The target, an EF-hand domain-containing protein from Glomeraceae: MSLNNNNISNDDENFLKDFLKDFYRQIIKIENYKKIENILIDWIKDYFIIKEKNSLMILQLMENHEEKENWFSSLIGFFYEFDIDDNNIMDKNKSLNFYLLSINNYKDKKLNSMYQLLNIIISKYLLSFYYYKDIISL

The starting binder, a 118-residue nanobody: QVQLVESGGGLVQAGGSLRLSCVVSGSVSSDDLFGWYRQAPGKQRELVAAITSIDFTEYVDSVKGRFTISKDNAKKTVYLQMNSLKPEDTADYFCNLFDFDDPDYEVWGQGTQVTVSS

The site was mostly helical. One stretch of the target offered Lys21, Tyr24, Arg25 and Ile28, and another offered the greasy side chains of Met114, Leu117, Leu118 and Ile121, just after a loop containing Lys110 and Leu111. The nanobody met them with all three CDR loops and part of its framework. Residues are numbered sequentially along each chain, not by an antibody scheme. Every structure and every effect on binding here was predicted, not measured.

The first candidate put aspartate in place of Ala50, a binder CDR2 residue resting against the target's Leu117. The modelled interface deteriorated sharply, and no reliable pose emerged. Burying a carboxylate against a hydrocarbon side chain probably cost too much, since the charge would lose water without gaining a partner.

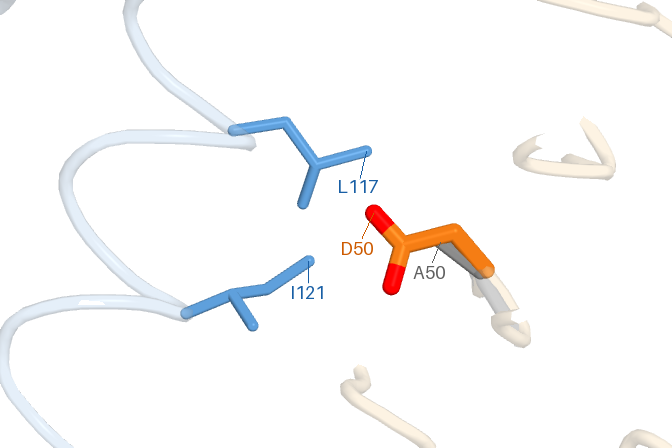
Aspartate in place of Ala50, laid onto the earlier pose near Leu117 and Ile121, with the old side chain gray, the new one orange and target residues blue. In every panel, a dashed line is a polar contact in that particular model; the text follows the consensus of the predictions, so the two can differ.

Next came leucine in place of Phe100, the CDR3 residue lying against the target's Lys21, Tyr24, Arg25 and Leu118. The modelled interface held level, so the starting design remained the incumbent. Leucine touched Tyr24 and Met114, and its backbone hydrogen-bonded to Arg25. An aromatic ring seemed dispensable here.

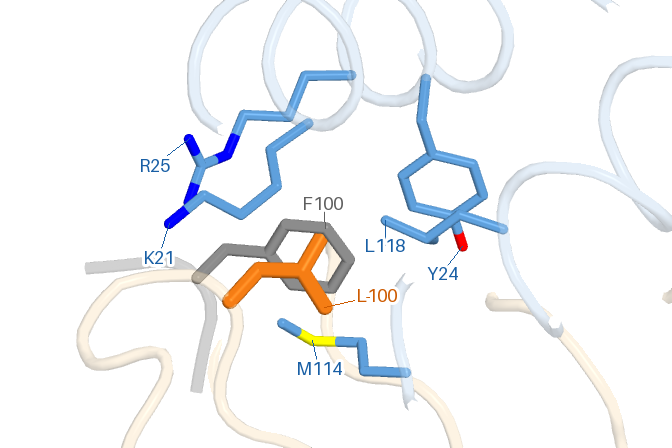
Leucine in place of Phe100, with target Lys21, Tyr24, Arg25, Met114 and Leu118.

Another candidate combined aspartate in place of Ser29, arginine in place of Asp31 and histidine in place of Asn96. Ser29 had grazed the target's Arg25, Asp31 had formed a salt bridge with it and touched Ile28, and Asn96 had no steady partner. The modelled interface deteriorated. The new residues made only glancing contact at most, and the binder's Asp31 and Asp101 bridges to Arg25 both vanished. An arginine near the target's Arg25 and Lys29 may have been repelled, though no edit was isolated.

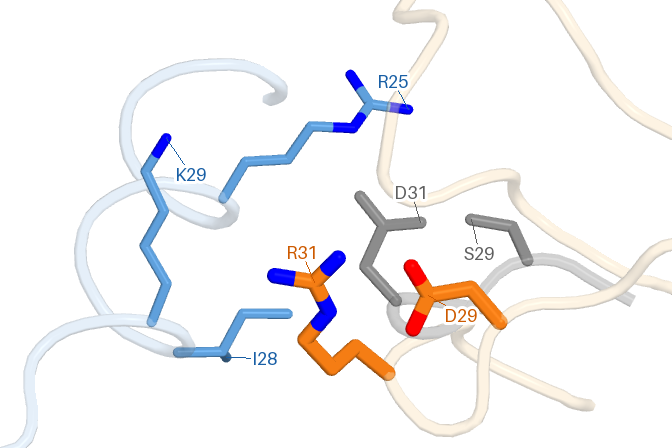
Arginine in place of Asp31 and aspartate in place of Ser29, with target Arg25, Ile28 and Lys29.

Glycine in place of Ser29 was then paired with asparagine in place of Leu33 and glutamate in place of Phe100. Ser29 had been peripheral, Leu33 had touched the target's Leu117, and Phe100 had covered the patch around Tyr24. A steep deterioration of the modelled interface followed, with no dependable pose. Turning two hydrophobic contact residues polar was a plausible cause.

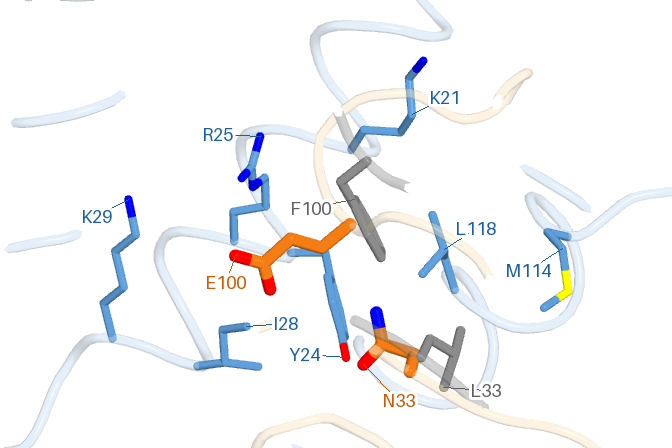
Glutamate in place of Phe100 and asparagine in place of Leu33, laid onto the earlier pose near target Lys21, Tyr24, Arg25, Met114 and Leu118.

The same two contact positions next took phenylalanine in place of Leu33 and tyrosine in place of Phe100, alongside leucine in place of Pro103, which had brushed the target's Lys21 and Tyr115. The modelled interface deteriorated, and the binder could not be placed with confidence. Crowding or a loop made floppier without its proline might have been responsible, but there were no contacts to settle it.

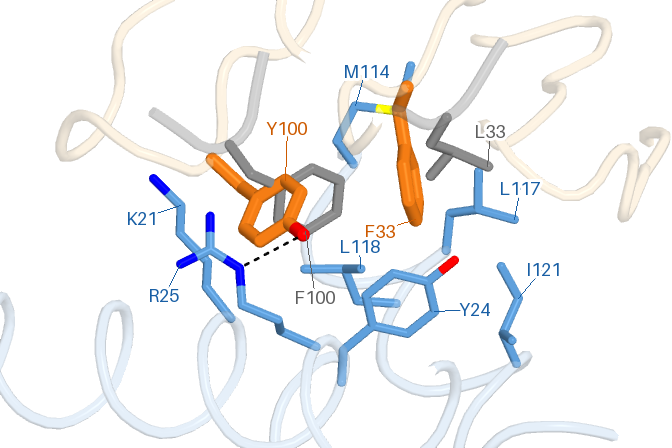
Phenylalanine in place of Leu33 and tyrosine in place of Phe100, with target residues including Tyr24, Arg25, Leu117 and Leu118.

The next candidate carried arginine in place of Phe56, serine in place of Asp99 and asparagine in place of Asp104. Phe56, in CDR2, had leaned on the target's Ile121 and Lys124, while neither CDR3 aspartate had a steady contact. The modelled interface improved, making this the incumbent. Arg56 still touched Ile121, the Ser99 backbone hydrogen-bonded to Lys21, and Asn104 hydrogen-bonded to Asn14 and Lys17. The binder's Ala50 also shifted from Leu117 to Met114. Shedding two idle charges may have helped CDR3 settle, although the credit belonged to the group.

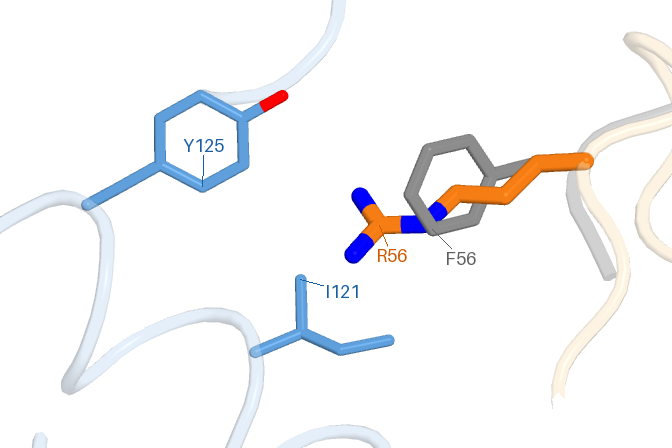
Arginine in place of Phe56, with the old binder laid onto the new pose beside target Ile121 and Tyr125.

On this background, leucine in place of Phe100 was tried again, where the ring still touched the target's Lys21, Tyr24, Arg25 and Leu118. This time the modelled interface improved, and the edit was kept. Leucine retained the first three partners and added a backbone hydrogen bond to Arg25. That bond had also appeared in the earlier attempt, so it could not explain the gain alone. The smaller side chain perhaps suited the altered CDR3 better.

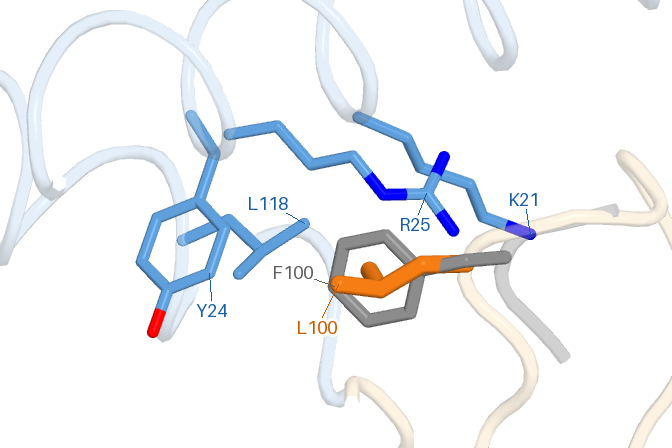
Leucine in place of Phe100, with target Lys21, Tyr24, Arg25 and Leu118.

Then came leucine in place of Thr52, a CDR2 residue that by now only skimmed the target's Tyr24 and Ile121. An improvement in the modelled interface made this the new incumbent. Leu52 reached Leu117, and the binder's framework residue Tyr37 picked up Ser113, while its Leu33 and Leu47 loosened from Met114. A longer, nonpolar side chain likely matched this greasy surface better than a hydroxyl did.

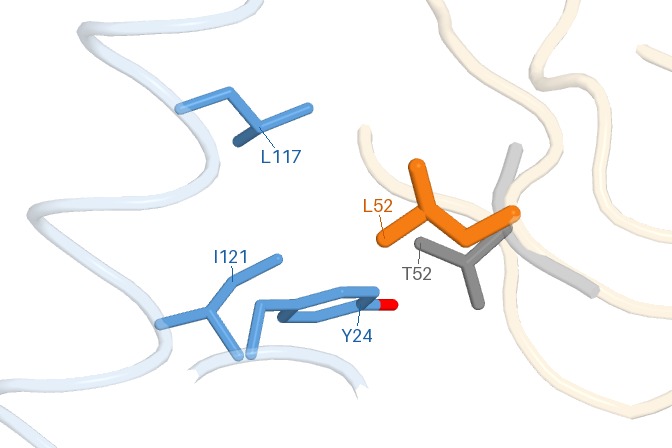
Leucine in place of Thr52, with target Tyr24, Leu117 and Ile121.

The following candidate had isoleucine in place of Leu33, which was left in faint contact with the target's Met114 and Leu118. The modelled interface was essentially unchanged, and the edit was set aside. Isoleucine did sit against Met114, but exchanging one aliphatic isomer for another apparently mattered little by itself.

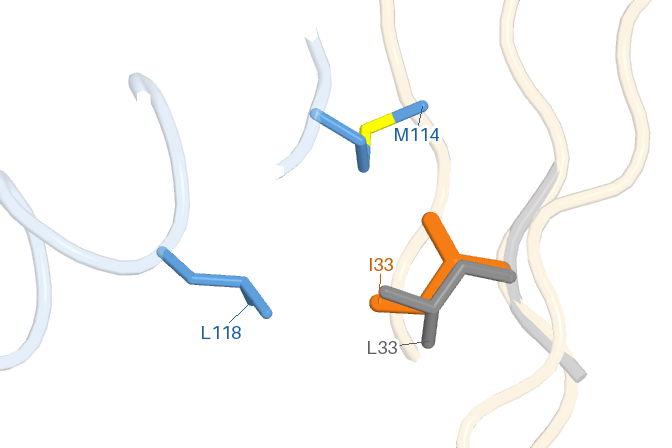
Isoleucine in place of Leu33, with target Met114 and Leu118.

Valine in place of Ser53 altered a CDR2 position with no consistent target contact. The modelled interface stayed about where it was, and so did the incumbent. Valine met the target's Tyr24 and Ile28, but the binder's Tyr37 lost Ser113 and its Pro103 lost Lys17, which may have offset the gain.

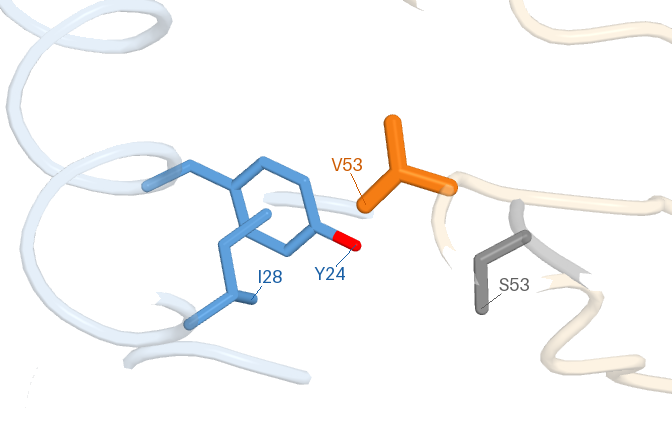
Valine in place of Ser53, with target Tyr24 and Ile28.

Asparagine in place of Asp101 neutralized a CDR3 residue that had formed a salt bridge with the target's Arg25. There was no real change in the modelled interface, and the edit was not retained. The amide hydrogen-bonded to the same arginine, suggesting that this position did not need a charge.

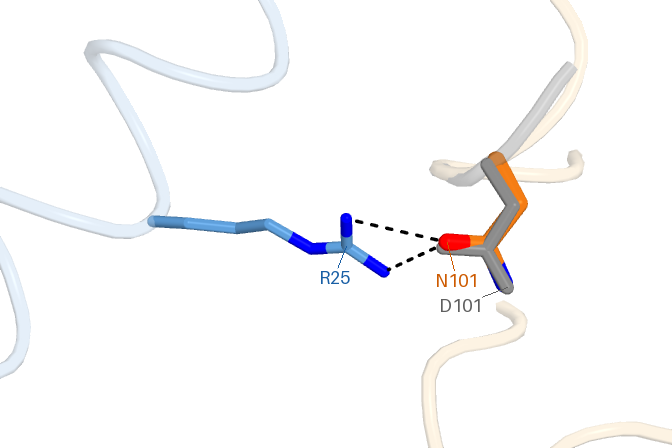
Asparagine in place of Asp101, with target Arg25.

Isoleucine in place of Leu33 and valine in place of Ser53 then returned together, joined by arginine in place of Asp102. Leu33 had grazed the target's Met114 and Leu118, Ser53 had been free, and the Asp102 backbone had hydrogen-bonded to Lys21. The modelled interface improved, and all three edits entered the incumbent. Ile33 met Met114, Val53 met Ile28, and Arg102 preserved the backbone bond. The binder's Tyr37 gained Asn112, while Asp101 lost its salt bridge. The two aliphatic edits might have reinforced each other, or the arginine might have contributed in a way the contacts did not reveal.

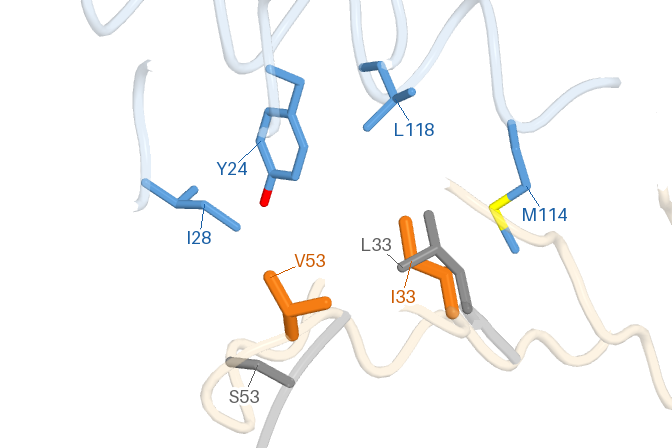
Isoleucine in place of Leu33 and valine in place of Ser53, with target Tyr24, Ile28, Met114 and Leu118.

Next was alanine in place of Asp31, the CDR1 residue still bridging to the target's Arg25. The modelled interface neither improved nor deteriorated appreciably, so aspartate stayed. Alanine made no steady contact, implying that the bridge was worth little, perhaps because water competed for both charges.

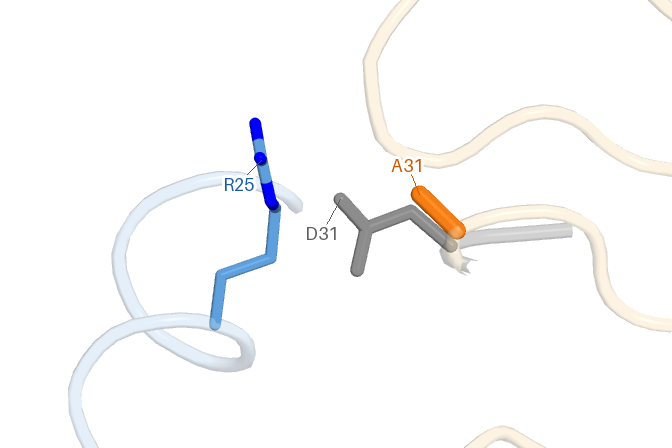
Alanine in place of Asp31, with target Arg25.

A further candidate brought phenylalanine in place of Ile33, arginine in place of Leu52 and leucine in place of Pro103. Ile33 had rested on the target's Met114, Leu52 now lightly touched Tyr24, Leu117, Leu118 and Ile121, and Pro103 skimmed Asp18 and Lys21. The modelled interface deteriorated, leaving the incumbent standing. Phe33 spread across Tyr24, Met114 and Leu118, Arg52 hydrogen-bonded to Tyr24, and Leu103 reached Asn14. However, the binder's Val53 came off Ile28 and its Arg56 came off Ile121. The added bulk and charge may have pushed CDR2 out of position.

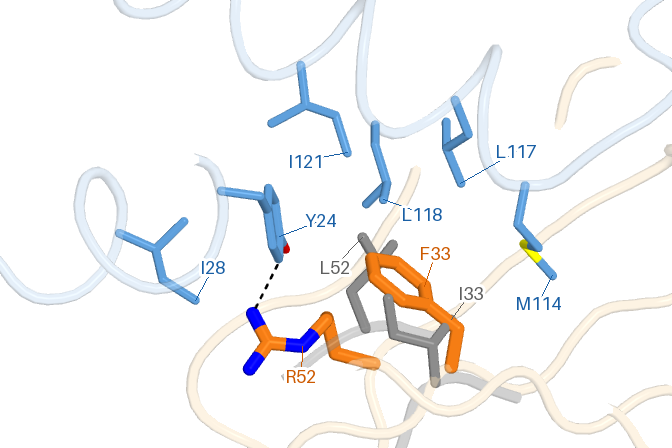
Phenylalanine in place of Ile33 and arginine in place of Leu52, with target Tyr24, Ile28, Met114, Leu117, Leu118 and Ile121.

Tyrosine in place of Phe34 was combined with asparagine in place of Arg56 and tyrosine in place of Phe98. Phe34 had brushed the target's Met114, Arg56 had leaned on Ile121, and Phe98 had nestled among Lys21, Met114, Tyr115 and Leu118. The modelled interface deteriorated badly. Tyr98 kept those neighbours, but Tyr34 and Asn56 had no steady contacts. A hydroxyl buried at 98 or lost reach at 56 could have been costly, though the edits were not separated.

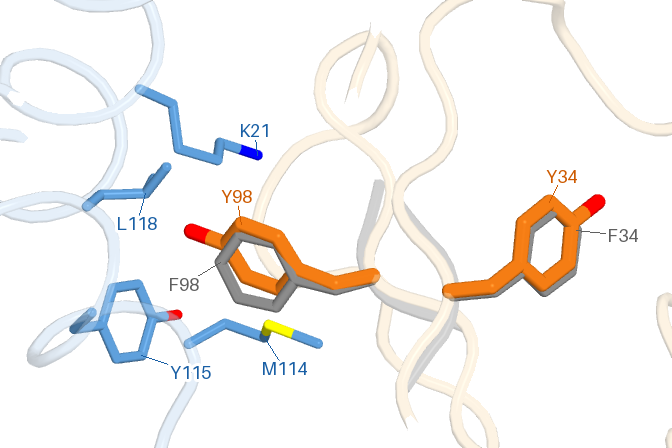
Tyrosine in place of both Phe98 and Phe34, with target Lys21, Met114, Tyr115 and Leu118.

The best design overall therefore carried Ile33, Leu52, Val53, Arg56, Ser99, Leu100, Arg102 and Asn104. Its modelled interface was confidently predicted and greatly improved over the start.

Its sequence: QVQLVESGGGLVQAGGSLRLSCVVSGSVSSDDIFGWYRQAPGKQRELVAAILVIDRTEYVDSVKGRFTISKDNAKKTVYLQMNSLKPEDTADYFCNLFSLDRPNYEVWGQGTQVTVSS

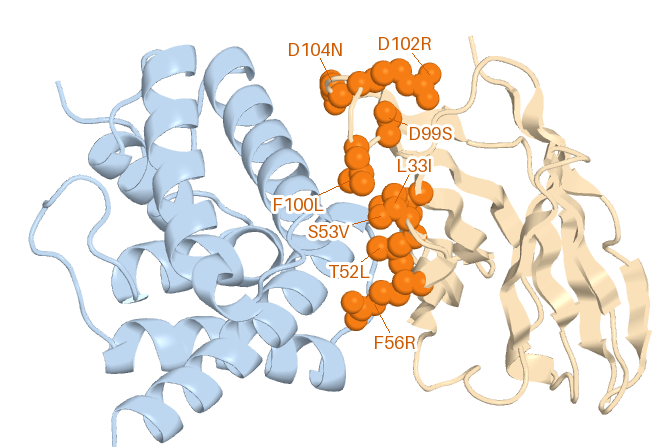
The final complex, with the target pale blue, the binder pale orange and side chains that differ from the start as orange spheres.

The predictions favored nonpolar side chains of modest size across the target's greasy centre. On the binder, that meant Ala50 and Ile33 against Met114, leucine at 52, and valine at 53 beside Ile28. Phe98 sat among Met114, Tyr115 and Leu118, while Leu100 covered Lys21, Tyr24 and Arg25. A long side chain at 56 reached Ile121.

Around that centre, the binder's Ser99 and Arg102 held Lys21 through backbone hydrogen bonds. Its unedited Tyr37, Glu46 and Leu47 gripped the target's loop around Lys110 and Leu111. The salt bridges to Arg25 appeared individually expendable.

The clearest thing to avoid was aspartate at binder position 50. With less certainty, because they came only in combinations, the predictions also disfavored asparagine or phenylalanine at 33, glutamate or tyrosine at 100, arginine at 31 or 52, asparagine at 56, tyrosine at 34 or 98, and leucine in place of Pro103.